# Substitutions in a nanobody against 2-dehydro-3-deoxy-phosphogluconate aldolase

The target is 2-dehydro-3-deoxy-phosphogluconate aldolase from Gammaproteobacteria.

Target sequence: MNNWKTSAEQILTSGPVVPVIVINKLEHAVPLAKALVAGGVRVLEVTLRTDCALEAIRAIANEVPEAIIGAGTVINAQQLQAVTDAGAQFAISPA

Starting nanobody, numbered sequentially along the chain: QVQLQESGGGLVQPGGSLRLSCAASGSDSSIIAAGWYRQAPGKQREPVAISKVNVPPKYAEPVKGRFTISRDNAQNKVYLQMNSLKPEDTAVYYCWLFDLETLGDSWGQGTQVTVSS

Computed backbone of the complex, before any changes:
């Protein structure tokens, strides 16, 4: 178990289940986040396994102010810095 | 659980200024997302200003250039500086904060702002 605080403010290690979303195309990021927020889902975790994940985080963080956007599967300091620079408000470390 | 207490509302003339303050208690966590919403009579609650870490603050169009959100993370406080107030700014203003422990919203009780001649 890895617990750490970052410039993304907080790393969540327990608590309620956060929905994980996979963004395969950058153009889908903002419409998907807006739809989820309209449906009452405001805390969003974007998996880092796709090529556009960082730019998807950036787009949602800046264009969907009601969303709390974070990154999943952050395993090192370089990834943590990258998601922080993209605007993520939280990061999830693997178990 | 985070508890929120607003202050700074009141009656003010058009063109005047008010500074709303919101104190968060019940958590040591830094404020990562906070904002102000308002509800005018007969209208739905709407966002006014939202501040999240790592991105610039966002404002509703009617308040851009007149209102400024700021945070004091050391004191767990969120502020809304409201300048050039207009009668259409009359509403109950609610502090909002994202609660890291529950991954949910926390809301204050609301503070009345009345702008009238």
């Amino acid at each position: 178990m890895n617990n750490w605080k970052t410039s993304a403010e907080q790393i969540l290690t327990s608590g309620p289940v956060v929905p994980v979303i996979v963004i395969n195309k950058l153009e889908h990021a903002v419409p998907l986040a807006k739809a989820l927020v309209a449906g009452g889902v405001r805390v969003l975790e974007v998996t880092l396994r796709t090529d556009c994940a960082l730019e998807a985080i950036r787009a949602i963080a800046n264009e969907v102010p009601e969303a709390i956007i974070g990154a999943g599967t952050v395993i090192n300091a370089q990834q943590l810095q990258a998601v922080t620079d993209a605007g993520a408000q939280f990061a999830i470390s693997p178990a | 659980q985070v508890q929120l207490q607003e202050s700074g509302g009141g009656l003010v003339q058009p063109g005047g200024s008010l500074r709303l303050s919101c104190a968060a208690s019940g958590s040591d966590s830094s404020i990562i997302a906070a904002g102000w919403y308002r509800q005018a009579p007969g209208k739905q609650r709407e966002p006014v200003a939202i501040s999240k870490v790592n991105v610039p603050p966002k404002y509703a169009e009617p308040v851009k250039g007149r209102f400024t959100i700021s945070r004091d993370n050391a004191q767990n406080k969120v502020y809304l500086q409201m300048n050039s107030l207009k009668p259409e700014d009359t509403a109950v203003y609610y502090c909002w904060l994202f609660d890291l422990e529950t991954l949910g919203d926390s809301w204050g009780q609301g503070t009345q702002v009345t702008v009238s001649s």

Every structure and effect on binding described here comes from calculation, not experiment.

## Asn54→Trp

The starting nanobody is the first template. Its CDR2 residue Asn54 rests against target Gly87 and hydrogen-bonds to the backbone of target Ala88. With tryptophan here, predicted affinity is far lower. No reliable binding mode emerges, perhaps because the large indole cannot replace a small amide so close to the target's main chain.

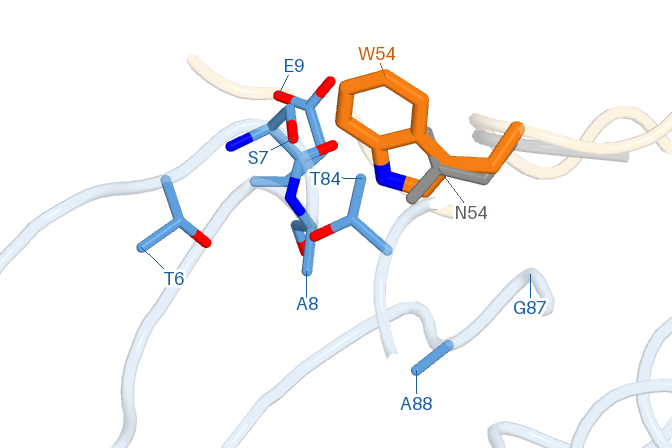
Asn54→Trp overlaid on the template's pose near target Thr6, Gly87 and Ala88, with the old side chain gray, the new one orange and target residues blue. Here and below, any dashes link polar atoms that lie close in one sampled model; the discussion ignores those that don't recur across predictions.

## Lys52→Arg/Leu103→Gly

Lys52 in CDR2 hydrogen-bonds to the backbone of target Val64, Pro65 and Ala67, while Leu103 in CDR3 lies against target Leu12 and Pro16. The calculation strongly disfavors the pair and cannot place the nanobody with confidence. Arginine may fit the backbone oxygens poorly, and glycine removes a hydrophobic side chain; either could be responsible.

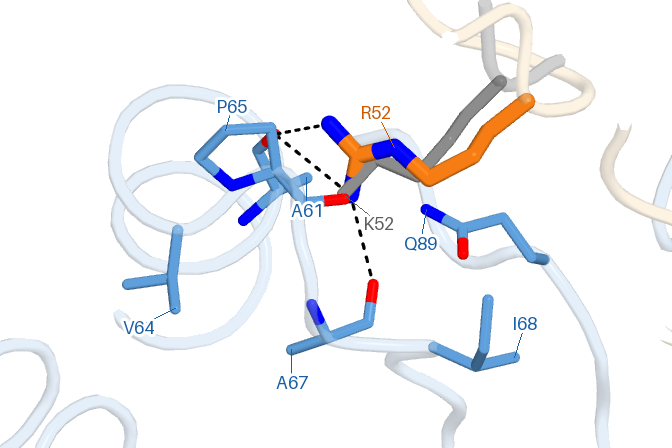
Lys52→Arg beside target Val64, Pro65 and Ala67.

## Asn54→Leu

Leucine replaces the nanobody amide that meets target Gly87 and Ala88. This is predicted to be very damaging, leaving the complex uncertain. Leucine is close to asparagine in size but its side chain cannot hydrogen-bond, which suggests that polarity matters here.

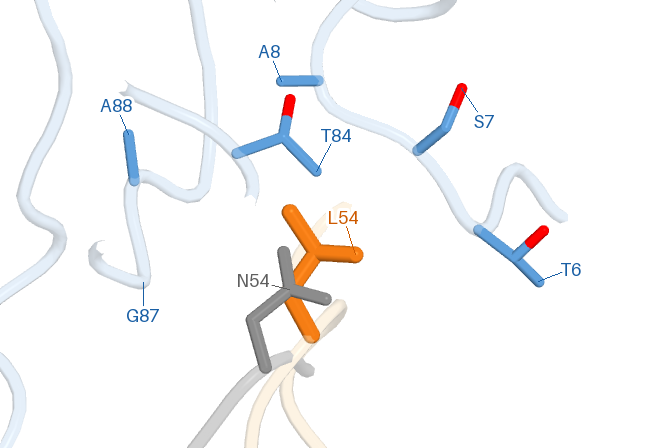
Asn54→Leu near target Thr84, Gly87 and Ala88.

## Thr102→Trp

Thr102 in CDR3 has no consistent contact with the target. Predicted affinity is higher with tryptophan, and this design becomes the template.

Trp102 makes no consistent contact either, so the benefit may be indirect. Nanobody Pro47 and Ile50 now reach target Glu66, and nanobody Leu100 meets target Phe90, although the hydrogen bond from nanobody Val53's backbone to target Gln89 is lost.

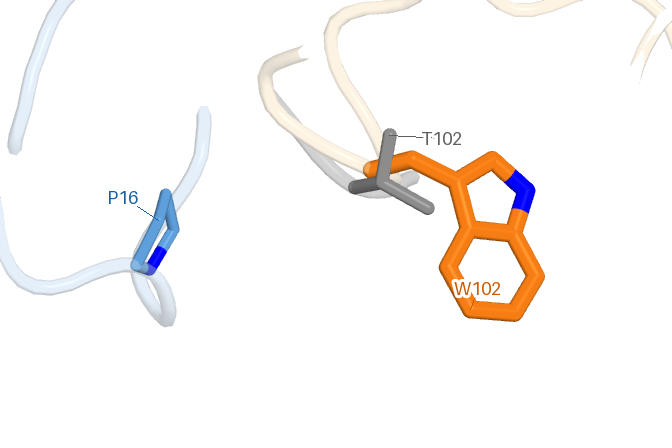
Thr102→Trp near target Pro16.

## Val53→Ile/Asp105→Glu

Val53 in CDR2 touches target Trp4 and Gln89, and Asp105 in CDR3 forms a salt bridge with target Arg42. The pair is predicted to be tolerated without gain, so the template stays.

Glu105 keeps the salt bridge, while Ile53 leaves Trp4 but regains the backbone hydrogen bond to Gln89. The nanobody shifts, and its Tyr37 bonds to Arg42. These changes may roughly cancel.

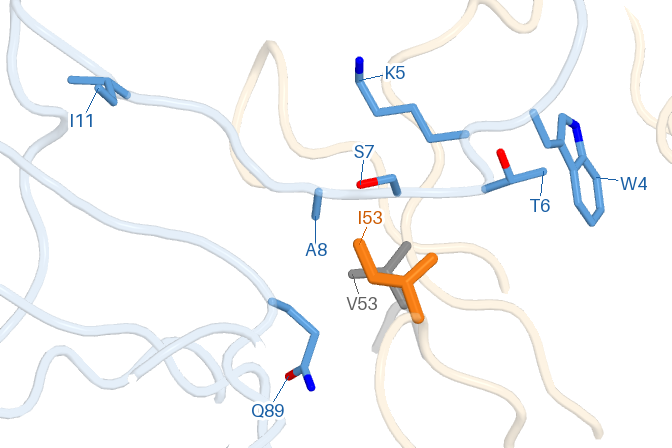
Val53→Ile near target Trp4 and Gln89.

## Ser51→Gln/Phe98→Met

Ser51 in CDR2 only grazes target Trp4, and Phe98 in CDR3 sits against target Arg42, Val43 and Ile68. The calculation favors this design, and both substitutions enter the template.

The longer Gln51 rests on Trp4, Met98 keeps the phenylalanine's partners, and framework Tyr37 gains hydrogen bonds to target Arg42 and Glu66. Better coverage of Trp4 is a plausible contribution, though neither substitution is tested alone.

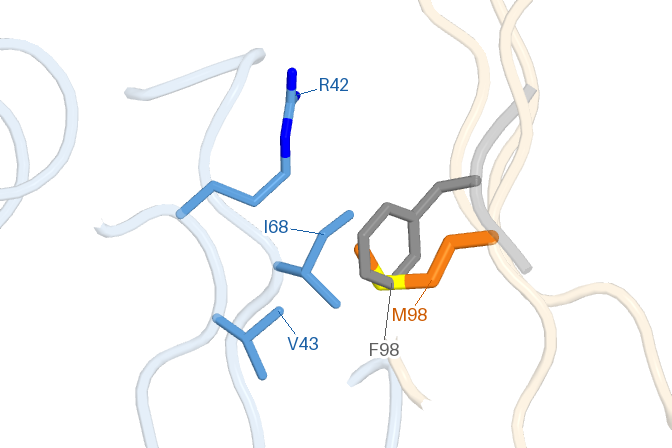
Phe98→Met against target Arg42, Val43 and Ile68.

## Lys52→Thr/Asn54→Phe/Trp96→Arg

In this template, nanobody Lys52 bonds to the backbone of target Ala61, Val64, Pro65 and Ala67, nanobody Asn54 to that of target Trp4, Thr6 and Ala88, and CDR3 Trp96 touches target Arg42 and Ile68. Predicted affinity falls sharply, and no dependable complex is found. Threonine's short reach, phenylalanine's lack of polarity and a new positive charge beside Arg42 could each contribute.

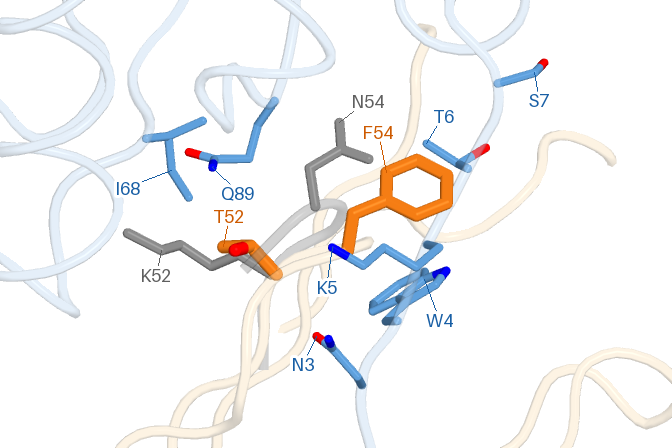
Lys52→Thr/Asn54→Phe overlaid on the template's pose near target Trp4, Thr6, Ile68 and Gln89.

## Ser30→Glu

Ser30 in CDR1 just brushes target Gln10. Glutamate leaves predicted affinity essentially unchanged and is not kept. It finds no lasting partner, probably because this position lies at the solvent-exposed rim.

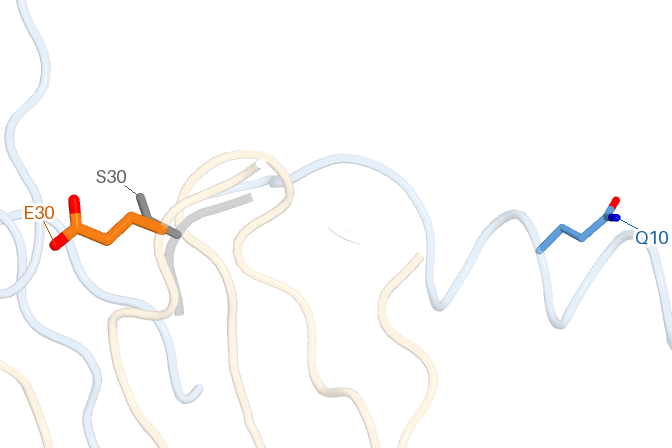
Ser30→Glu near target Gln10.

## Asn54→Tyr/Pro57→Ala/Leu100→Thr

Nanobody Asn54 bonds to the target's backbone, CDR2 Pro57 skims target Asn2, and CDR3 Leu100 lies against target Ile11, Thr13 and Phe90. Together the substitutions are strongly disfavored by the calculation, which settles on no clear arrangement. Besides losing the amide, the design may suffer from a looser CDR2 or from less hydrophobic surface at position 100.

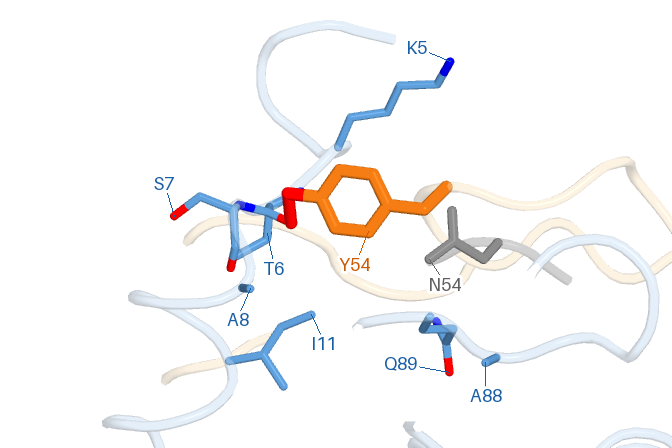
Asn54→Tyr near target Thr6, Ala88 and Gln89.

## Ile50→Tyr/Leu100→Tyr

Ile50 in CDR2 touches target Pro65 and Glu66, while nanobody Leu100 covers the patch around target Ile11 and Phe90. Predicted affinity is much lower with the tyrosines, and the binding mode is unresolved. One or both sites may be shaped for a branched aliphatic side chain and fit a polar-tipped ring poorly.

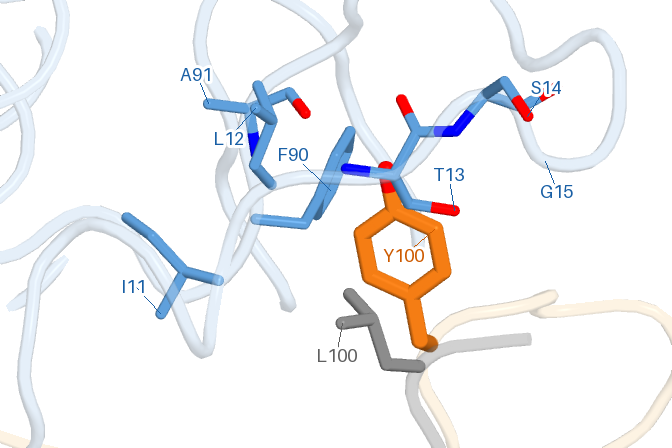
Leu100→Tyr overlaid on the template's pose near target Ile11, Thr13 and Phe90.

## Met98→Phe/Asp99→Phe/Trp102→Thr

In CDR3, Met98 contacts target Arg42, Val43 and Ile68, Asp99 has no regular partner, and Trp102 grazes target Pro16. This combination, which restores the starting residues at 98 and 102, is predicted to be advantageous and becomes the template.

Phe98 and Thr102 keep their predecessors' contacts, and Phe99 makes no lasting one. Nanobody Lys52 and Trp96 lose touch with Ile68, and nanobody Asp105 loses its salt bridge to Arg42. The contacts do not explain the gain.

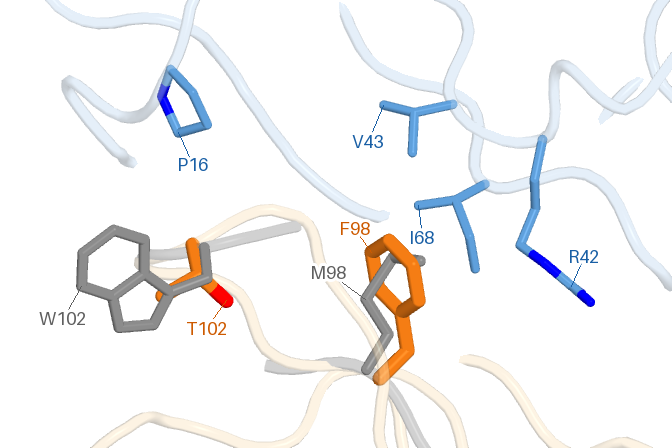
Met98→Phe/Trp102→Thr near target Pro16, Arg42, Val43 and Ile68.

## Val53→Ile

Nanobody Val53 now touches target Trp4, Thr6 and Gln89, and its backbone bonds to Gln89. Isoleucine is predicted to be tolerated, with no advantage, so valine stays. Ile53 keeps the bond and trades Thr6 for target Gln10, while nanobody Leu100 parts from target Phe90. Either β-branched residue seems to serve.

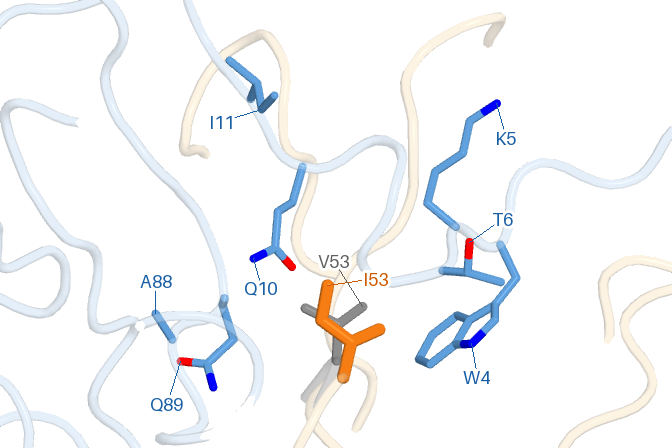
Val53→Ile near target Trp4, Thr6, Gln10 and Gln89.

## Trp96→Glu

The indole of nanobody Trp96 lies against target Arg42. Glutamate is predicted to be severely damaging and yields no trustworthy complex. Although its charge complements arginine, it probably cannot replace the broad ring surface, which can offer a cation–π interaction.

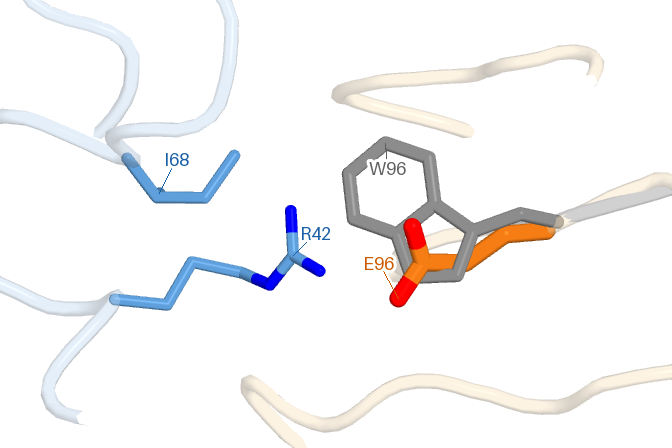
Trp96→Glu overlaid on the template's pose near target Arg42 and Ile68.

## Ile32→His

Ile32 in CDR1 leans on target Gln89. With histidine, predicted affinity drops steeply and the nanobody's placement becomes uncertain. A flat, polar imidazole may be a poor fit for the space that isoleucine fills.

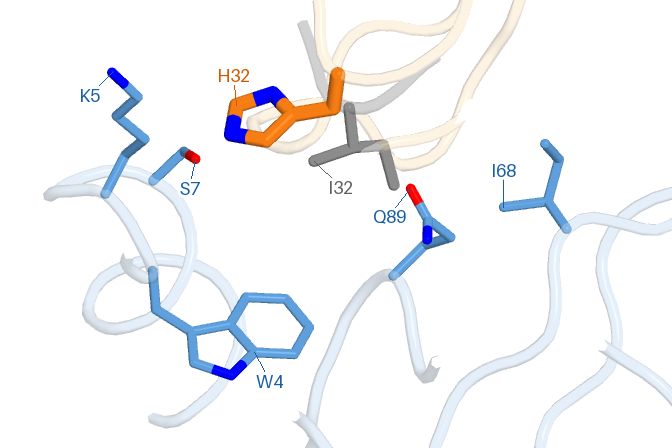
Ile32→His near target Trp4, Ile68 and Gln89.

## Ala34→Leu/Val55→Asp/Trp96→Tyr

Ala34 in CDR1 touches target Trp4, Val55 in CDR2 touches target Ala61 and Gly87, and nanobody Trp96 meets target Arg42. The calculation heavily disfavors the combination and gives no convincing complex. Crowding at Trp4, a charge against a nonpolar patch and a smaller ring at Arg42 are all possible causes.

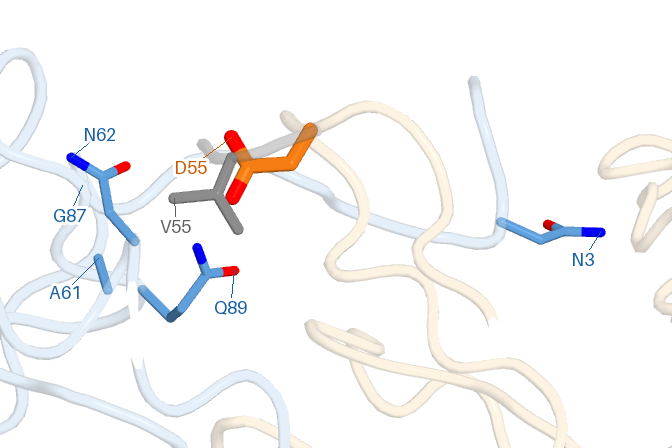
Val55→Asp near target Ala61, Asn62 and Gly87.

## Phe98→Glu/Leu103→Asn

Nanobody Phe98 covers target Arg42, Val43 and Ile68, and nanobody Leu103 covers target Pro16, Val43 and Phe90. Predicted affinity is far lower for this pair, with no well-defined binding mode. Polar groups on this largely hydrophobic surface would probably give up water and gain little in return.

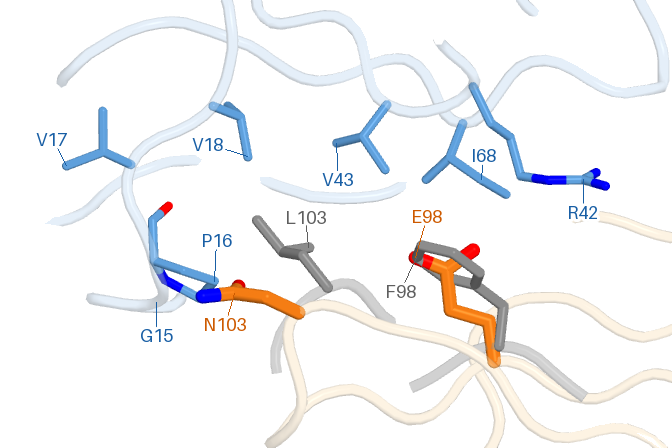
Phe98→Glu/Leu103→Asn overlaid on the template's pose near target Pro16, Arg42, Val43 and Ile68.

## Lys52→Ile/Lys58→Asn

Nanobody Lys52 bonds to the target's backbone at the end of the helix containing Ala61, and Lys58, also in CDR2, bonds to the backbone of target Asn62. Replacing both is predicted to be very damaging, and the complex can no longer be modelled reliably. Carbonyls exposed at a helix end suit long, positively charged donors, which neither new residue supplies.

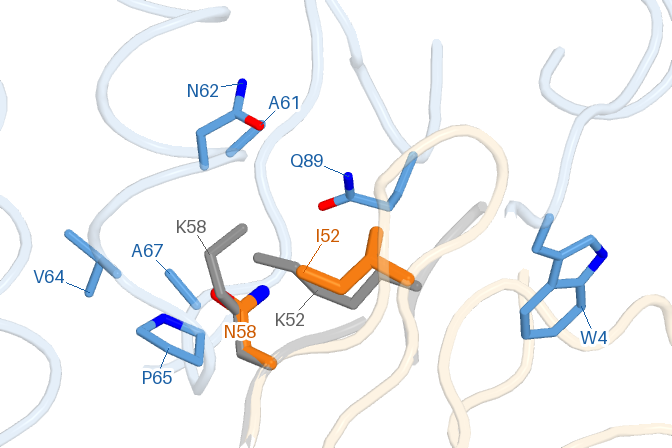
Lys52→Ile/Lys58→Asn near target Ala61, Asn62, Val64, Pro65 and Ala67.

## Asn54→Tyr

Nanobody Asn54 touches target Gly87, bonds to the backbone of target Ala88, and pairs main chain to main chain with target Trp4. Predicted affinity is lower with tyrosine alone, so the template stands.

Tyr54 hydrogen-bonds to target Gln10 and the backbone of target Lys5, Thr6 and Ser7, and reaches target Thr84. However, the bonds to Trp4 and Ala88 disappear, as does nanobody Val53's bond to target Gln89. The new contacts apparently do not make up for asparagine's compact fit.

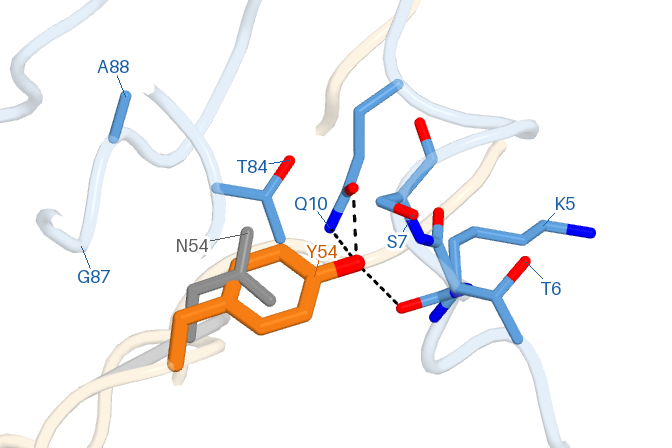
Asn54→Tyr near target Lys5, Thr6, Ser7, Gln10 and Gly87.

## Trp96→Phe

Phenylalanine replaces the nanobody indole that rests on target Arg42. The substitution is disfavored by the calculation and is not kept.

Phe96 only skims Arg42, nanobody Phe98 loses that contact, and nanobody Tyr37 separates from target Glu66, although nanobody Asp105 regains its salt bridge. Tryptophan's larger ring seems to hold this region together.

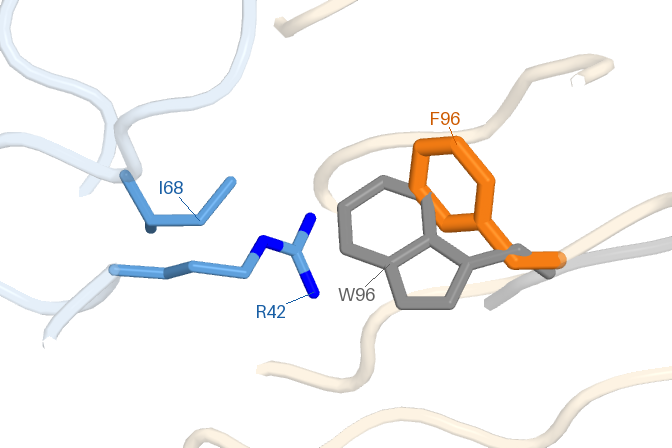
Trp96→Phe near target Arg42 and Ile68.

## The final design and what the target wants

The best design is the template produced by Met98→Phe/Asp99→Phe/Trp102→Thr. It differs from the start only by Ser51→Gln/Asp99→Phe, yet its predicted affinity is much higher and its interface is modelled with confidence.

Final nanobody: QVQLQESGGGLVQPGGSLRLSCAASGSDSSIIAAGWYRQAPGKQREPVAIQKVNVPPKYAEPVKGRFTISRDNAQNKVYLQMNSLKPEDTAVYYCWLFFLETLGDSWGQGTQVTVSS

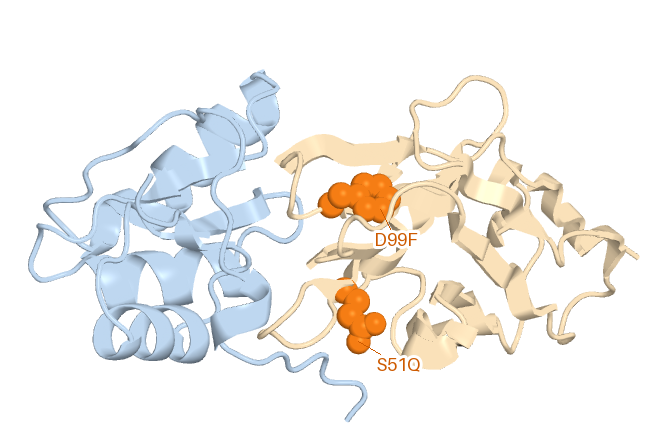
The whole final complex, with the target pale blue, the nanobody pale orange and side chains that differ from the start as orange spheres.

In CDR2, the predictions favor side chains that bond to the target's backbone: a small amide at 54 and, on the evidence of combined substitutions, lysines at 52 and 58. Position 53 accepts valine or isoleucine. Nanobody Gln51, Ile31 and Ala34 gather around target Trp4, and isoleucine is preferred to histidine at 32, beside target Gln89.

In CDR3, they favor tryptophan at 96 against target Arg42. Hydrophobic residues also appear to suit the surface around target Val43, Ile68 and Phe90: phenylalanine or methionine at 98, and leucines at 100 and 103. Phe99 accompanies the gain without a clear interface role, while nanobody positions 30 and 102 seem permissive.

The calculations argue against bulky or nonpolar replacements for nanobody Asn54, and against a smaller ring or a charge at 96. Less directly, they caution against replacing the CDR2 lysines or putting polar groups on the hydrophobic face of CDR3.